# Reshaping a minibinder against a bacterial globin

The binder covers a largely helical surface on a bacterial globin of the protozoan/cyanobacterial family. In the starting model, this 68-residue minibinder rests its three helices mainly against the target's C-terminal region, while its tail reaches among aromatic and aliphatic side chains. None of these binders was made or assayed, so all structures and outcomes are computed.

Target sequence: MNLYQLAGGSAALHRMTRTFLAKAQTDPLLAEMFAGKDDHAEHIAGYFIMNFGGPDDYLRDRGDLRFLLRQHVGLHIAEVQRARWLELMTESAHETGMPEAFIAVFVQYLQGTSHTTVQVSNLSPDQARAMLGG

Starting binder: SRKEEEEKKMKELFDKLAPKLATSLDADELFKVYMKLAKVGKEKFGMSDEEARDLILKLFAKIPMPFV

Computed backbone of the complex, before any changes:
């Protein structure tokens, strides 16, 4: 059973990320970053679905990953924002009824990868060009 | 295959370098890890710049946290 199946599939992941976006858009630490991003829940769910072994309805090529990473360059995400993002996503997983076995693996996975997102957000333009291209 | 073995060796190197990234927010540390992997991929395994970048970003690419 892959992580996508353990989560309950696409519908469950979309419910979780929509709950998260509603929380983030009113959170004092995150609201400005998520302002006007009404479709963002679908983008986050799409990446989870792809990464967790779901349907190949979403793109898997490296260009999509580079685009995702480039969207974070220059955001200068603070540690308090990283931690708050994780708290709200974890709360959203619980509130939408995700299995505890999924949540345990999901949170540990997010802890590991959230540091990379913050690091990318602080890359200089020259560093970003070398790592991400163009 | 040879390509699969090269990718496995790059993953093993990533796994040795990556623990510092898991506890650090420093962009310079991420960049240093990238550059070391790229150097090994190009010099040891003959990868082009694009082949090395693609592989290294896939090693980083368990990113389920798009902030935007």
């Amino acid at each position: 059973m892959n992580l996508y199946q353990l989560a309950g599939g696409s519908a469950a992941l979309h419910r979780m990320t929509r709950t998260f976006l509603a929380k983030a858009q009113t959170d004092p630490l995150l609201a400005e970053m998520f302002a006007g991003k009404d479709d963002h829940a679908e983008h986050i769910a799409g990446y989870f679905i792809m990464n967790f072994g779901g349907p190949d309805d979403y793109l898997r090529d490296r260009g999509d990953l580079r685009f995702l990473l480039r969207q974070h360059v220059g955001l200068h995400i603070a540690e308090v924002q990283r931690a708050r993002w994780l708290e709200l996503m974890t709360e959203s997983a619980h509130e939408t009824g995700m299995p505890e076995a999924f949540i345990a693996v999901f949170v540990q996975y997010l802890q590991g990868t959230s540091h990379t997102t913050v690091q990318v957000s602080n890359l200089s333009p020259d560093q970003a060009r070398a790592m991400l291209g163009g | 295959s040879r390509k699969e073995e090269e990718e496995k060796k790059m993953k093993e190197l990533f796994d040795k370098l990556a623990p510092k990234l898991a506890t650090s927010l420093d962009a310079d540390e991420l960049f240093k890890v990238y550059m070391k992997l790229a150097k090994v991929g190009k010099e040891k395994f003959g990868m082009s710049d694009e082949e090395a970048r693609d592989l290294i970003l896939k090693l980083f690419a368990k990113i389920p946290m798009p902030f935007v």

Each design modifies the best one so far, called the working design, and is compared with it.

## Design 1: D28->H

Binder D28, in helix 2, hydrogen-bonds to target Q127. With histidine in place, the binder is predicted to fall far short of the working design. No reliable pose emerges. The bulkier ring may be unable to reproduce aspartate's hydrogen bond, and D28 stays.

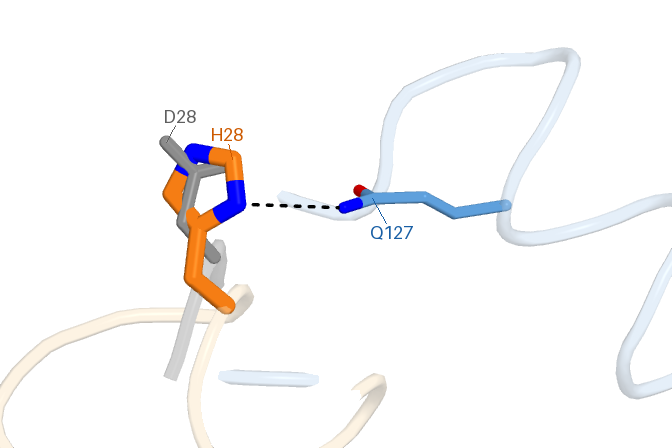
D28->H near target Q127, with the old side chain gray, the new one orange and target residues blue. Here and below, any dashes link polar atoms that lie close in one sampled model; the text counts only contacts that most of the models share.

## Design 2: F60->I

Binder F60, in helix 3, lies against target M131. The predicted consequence of isoleucine is a gain in binding. I60 only grazes target T116 and M131, and binder V68 loses contact with target H72 and L75. These contacts do not explain the gain. F60->I is carried forward.

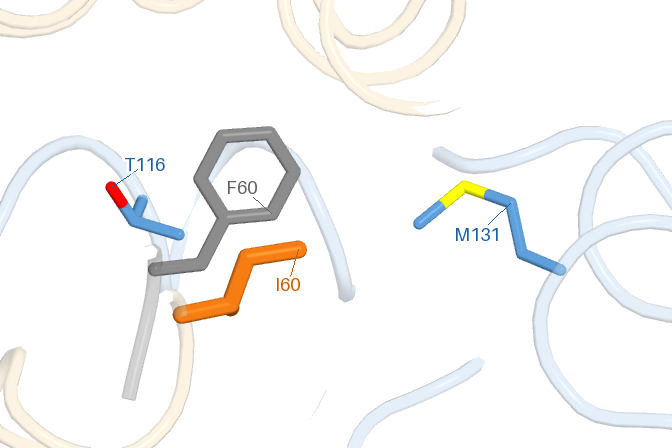
F60->I with target T116 and M131.

## Design 3: L57->E

Binder L57, in helix 3, rests on target R66 and L132. When it becomes glutamate, modelled binding gets much worse. E57 forms a salt bridge and a hydrogen bond with target R66 but leaves L132, while binder R53 loses a hydrogen bond to the target M131 backbone. The new polar contacts probably cannot repay the lost hydrophobic packing. L57 stays.

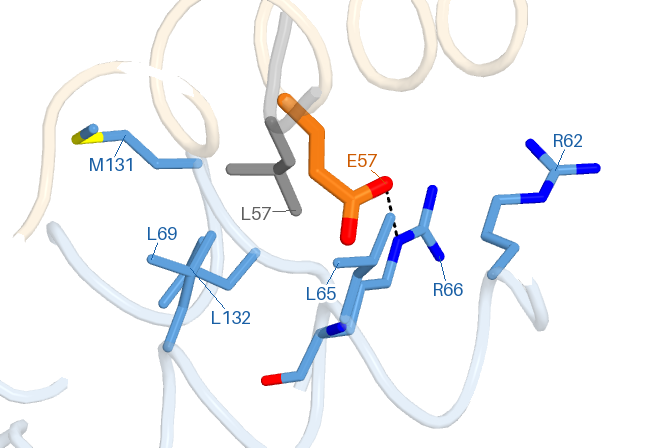
L57->E among target R66, M131 and L132.

## Design 4: D28->I

Isoleucine replaces the binder aspartate that hydrogen-bonds to target Q127. Affinity is expected to decrease sharply, and the binder cannot be placed with confidence. Isoleucine's side chain cannot hydrogen-bond, and the histidine result suggests that polarity alone is not enough either. D28 is retained.

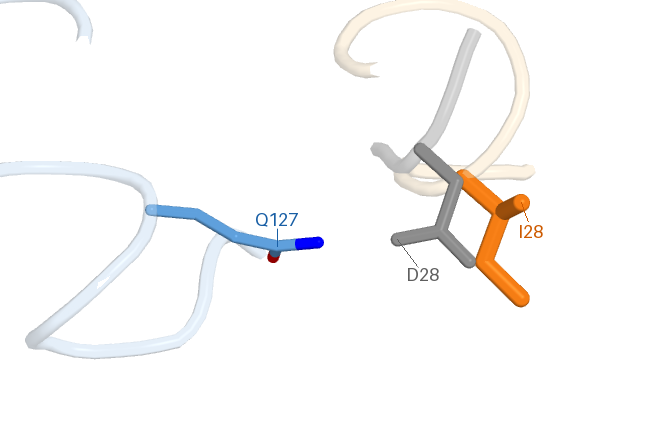
D28->I beside target Q127.

## Design 5: S24->T

Binder S24, in the loop after helix 1, hydrogen-bonds through its backbone to target Q119. With threonine there, predicted binding roughly matches the working design. T24 makes the same backbone bond, which probably explains why the extra methyl group matters little. S24 stays.

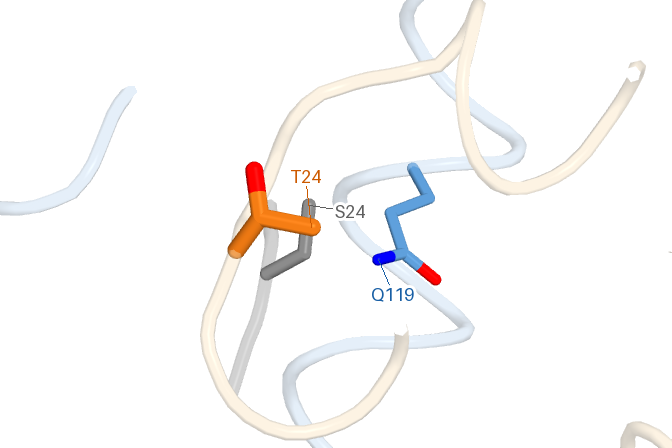
S24->T next to target Q119.

## Design 6: F31->A

Binder F31, in helix 2, covers target Q127, A130 and M131. The computed effect of alanine on complex formation is a large loss, with no dependable pose. A methyl group is probably too small to cover the same patch, so F31 remains.

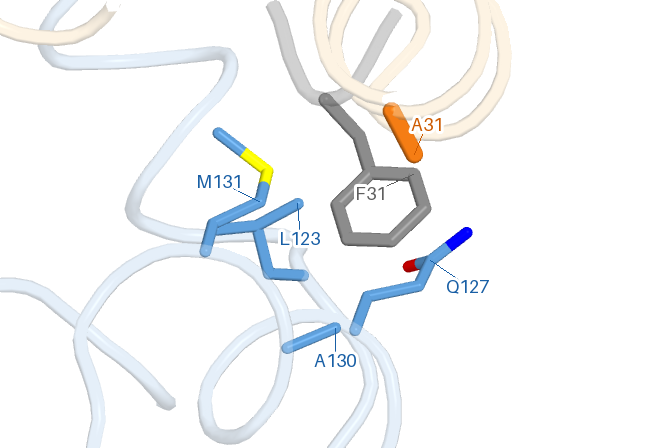
F31->A with target L123, Q127, A130 and M131.

## Design 7: R53->E

Binder R53, in helix 3, touches target M131, L132 and the like-charged R66, and hydrogen-bonds to the target backbone at A130 and M131. With glutamate, predicted binding gets far worse. E53 gains a salt bridge to target R66 but gives up the other contacts, and binder E50 loses its own bridge to that arginine. The new charge pair may merely displace an existing one while sacrificing packing. R53 stays.

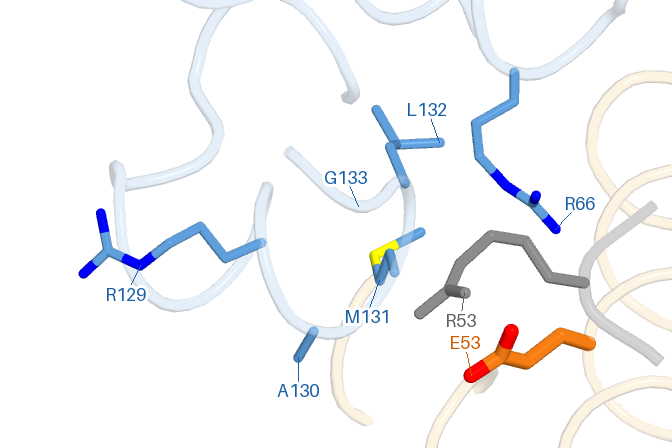
R53->E near target R66, A130, M131 and L132.

## Design 8: M65->L

Binder M65, in the tail, has no persistent target contact in the current working design. If it becomes leucine, affinity is expected to stay about level. L65 meets target V105 and Y109, but contacts from a loosely placed tail may add little. M65 is kept.

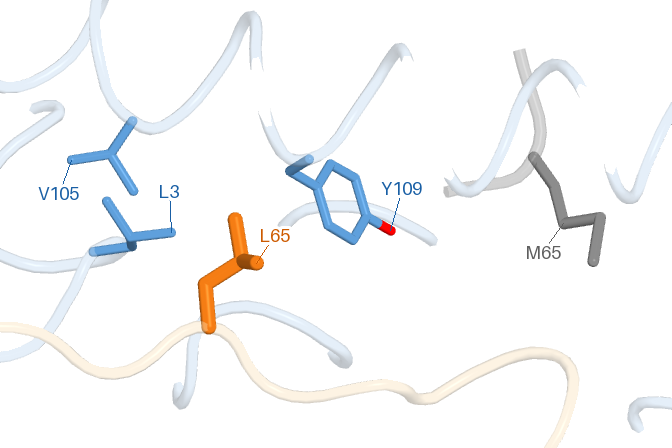
M65->L near target V105 and Y109, with the old binder overlaid on the new pose.

## Design 9: L25->N

Binder loop residue L25 leans on target E79, H115 and V118. With asparagine in place, the binder is predicted to outperform the working design. N25 still touches target V118 and now hydrogen-bonds to E79 and H115. A compact amide seems to suit these polar neighbors better than a hydrocarbon does. L25->N joins the working design.

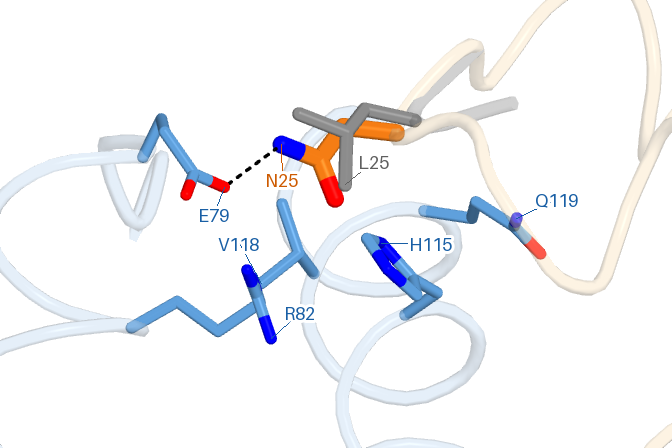
L25->N among target E79, H115 and V118.

## Design 10: M65->P

In the updated working design, binder M65 touches target T113. Proline makes essentially no difference to predicted binding. P65 keeps that contact and adds target F48, while binder P64 reaches target T116. The added packing may be offset by proline's backbone restrictions. M65 stays.

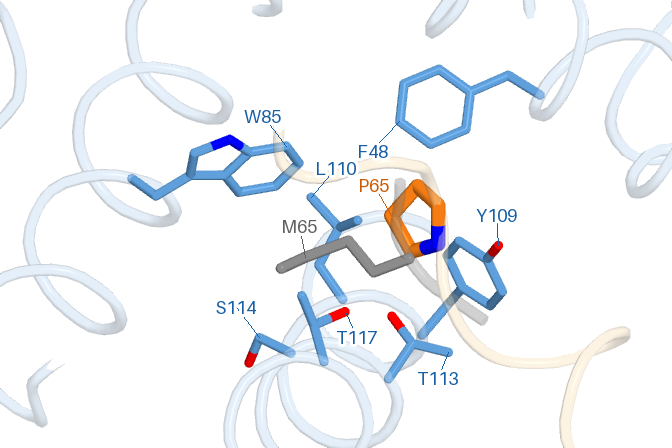
M65->P with target F48, W85 and T113.

## Design 11: M65->S

Serine now replaces binder M65, the neighbor of target T113. Modelled binding stays about where it was. The pose shifts, and S65 only brushes target Y109. Alongside leucine and proline, this suggests that the position demands little of its side chain in these designs. Serine is not adopted.

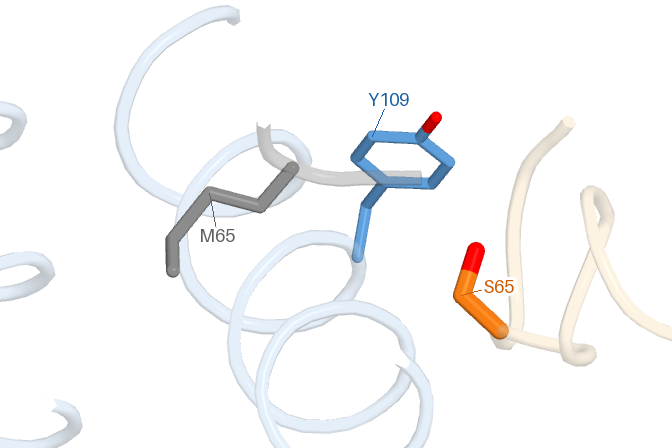
M65->S beside target Y109, with the old binder overlaid on the new pose.

## Design 12: P66->V

Binder P66 makes only glancing contact with target I44 and W85. On a change to valine, affinity is expected to hold roughly steady. V66 settles against target Y47 and L68, and binder V68 picks up target Q71. The tail may have several comparable ways to sit. P66 remains.

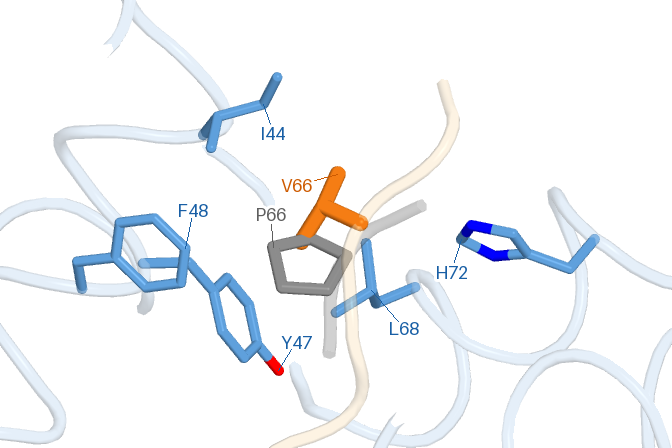
P66->V among target I44, Y47 and L68.

## Design 13: N25->Y

Binder N25 hydrogen-bonds to target E79 and H115 and touches V118. With tyrosine there, the binder is predicted to underperform the working design by a wide margin. Y25 touches all three and target R82, hydrogen-bonding to E79 and R82. However, the bond to target H115 disappears, and binder A27 leaves target Q119. The large ring may disturb how the loop sits, despite its added contacts. N25 stays.

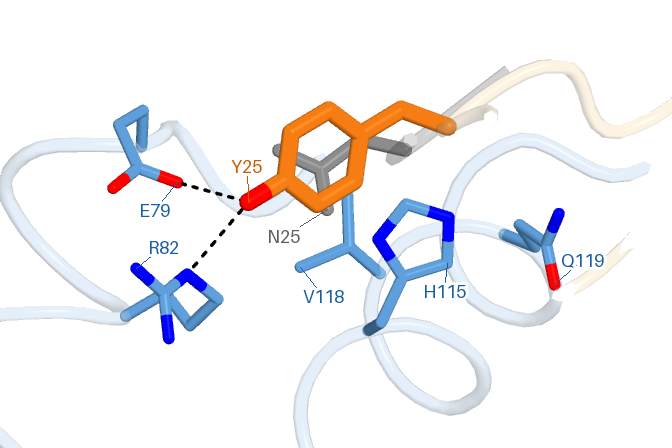
N25->Y with target E79, R82, H115 and V118.

## Design 14: A22->L and D54->S

Binder A22, in helix 1, grazes target H115, while binder D54, in helix 3, forms a salt bridge with target R66. The pair's computed consequence for binding is no clear change. L22 rests on target G112, and S54 scarcely reaches target R66. New packing might offset the lost bridge, or neither may matter much. Neither substitution is kept.

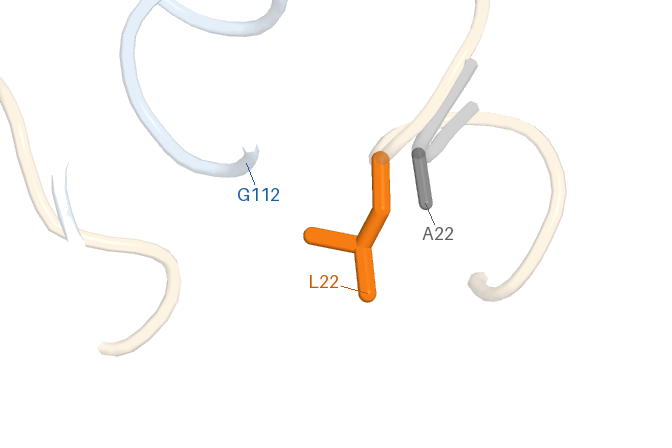
A22->L beside target G112.

## Design 15: L21->I and D26->A

The backbone of binder L21 hydrogen-bonds to target Q119, which binder loop residue D26 lightly touches. With both substituted, predicted binding gets much worse, and no trustworthy pose is found. The end of helix 1 or the following loop may be distorted, but the two effects cannot be separated. Both substitutions are dropped.

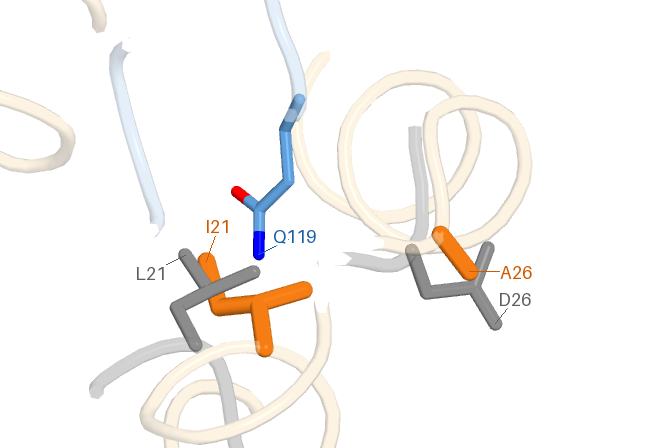
L21->I and D26->A around target Q119.

## Design 16: L30->E

Binder L30, in helix 2, nestles against target Q119, V120 and M131. Should it become glutamate, affinity is expected to drop steeply. The model yields no convincing complex, plausibly because burying a charge beside valine and methionine is costly. The leucine stays.

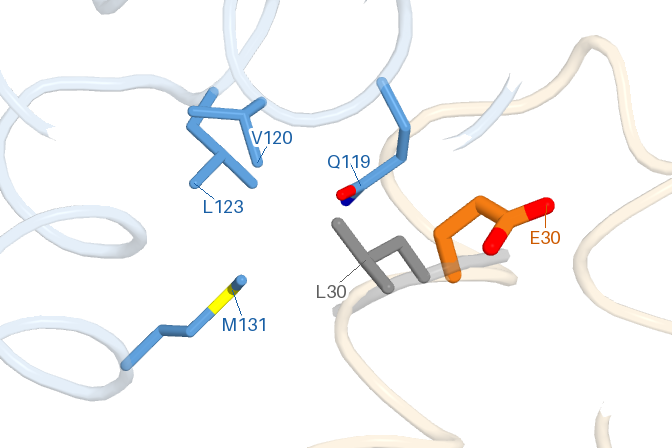
Binder L30->E among target Q119, V120, L123 and M131.

## Design 17: R53->S

Binder R53 lies along target R66, M131 and L132 and bonds to the target backbone at A130 and M131. With serine in place, the binder is predicted to roughly match the working design. S53 hydrogen-bonds to target R66, while the other contacts and binder E50's salt bridge vanish. Glutamate lost these too, so its poor result probably reflects something further, perhaps an extra negative charge near binder E50 and D54. R53 is kept.

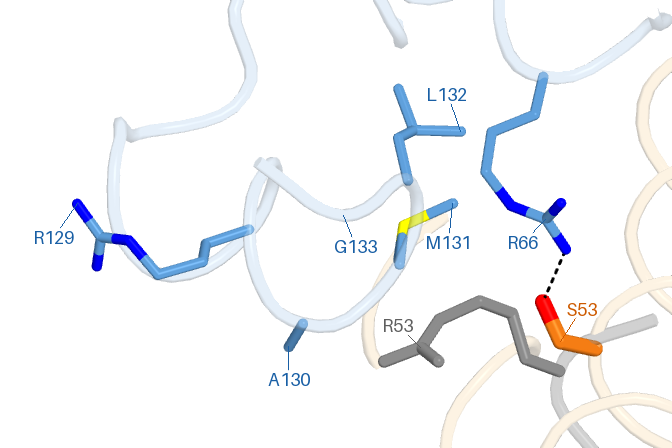
R53->S near target R66, A130, M131 and L132.

## Design 18: A22->S and P64->M

Binder A22 skims target H115, and binder P64, at the base of the tail, has no lasting target contact. The predicted result for complex formation is a large gain. S22 touches target G112, and M64 fits among target L68, L69, T116, T117 and V120. Binder L21 gains packing against target Q119, and binder I63 a backbone hydrogen bond to target T116, although binder D54 approaches the like-charged target D64.

Methionine may anchor the tail by filling a largely nonpolar space, but neither substitution is tried alone, so the credit belongs to the pair. Both are carried forward.

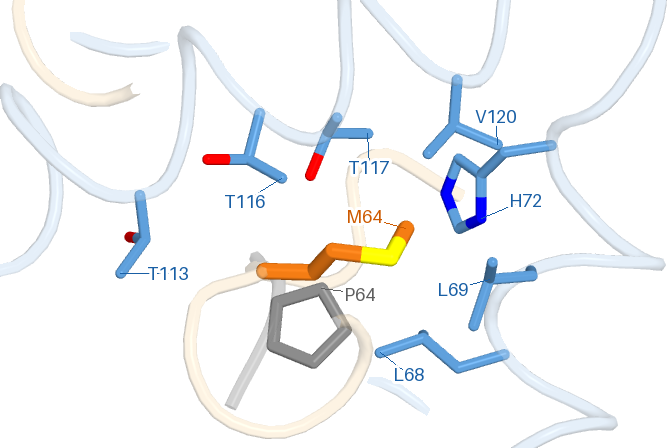
P64->M among target L68, L69, T116, T117 and V120.

## The final design

Design 18 is the best overall, combining A22->S, L25->N, F60->I and P64->M. Its interface is modelled with confidence, and its predicted binding is far better than the starting binder's.

Final binder: SRKEEEEKKMKELFDKLAPKLSTSNDADELFKVYMKLAKVGKEKFGMSDEEARDLILKLIAKIMMPFV

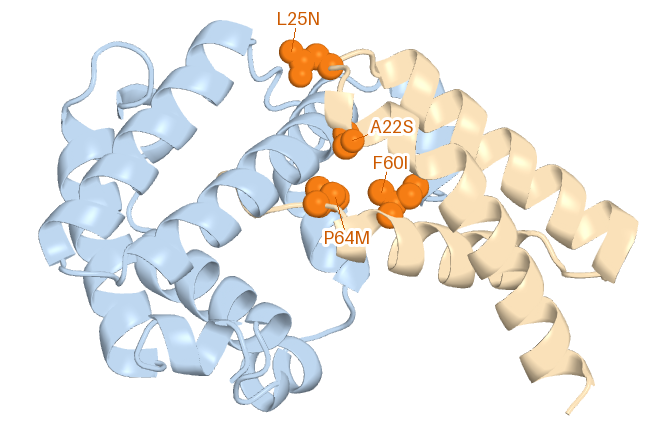
The final complex, with the target pale blue, the binder pale orange and side chains changed from the start as orange spheres.

## What this target wants from a binder

The predictions favor substantial hydrophobic side chains at binder positions 30, 31 and 57, around target M131 and L132, and isoleucine over phenylalanine at binder position 60. They also favor short hydrogen-bonding groups: binder D28 facing target Q127, and binder N25 facing target E79 and H115. Binder S22 and M64 are favored together, with the methionine reaching between target helices.

Binder positions 24, 65 and 66 tolerate the substitutions tried, although the tail positions are probed only before M64 arrives. Position 53 accepts arginine or serine.

On the binder, the predictions argue against glutamate at 30, 53 or 57, alanine at 31, histidine or isoleucine at 28, tyrosine at 25, and L21->I combined with D26->A. They appear to reward a side chain whose size and polarity fit its surroundings more than one that simply adds contacts or a salt bridge.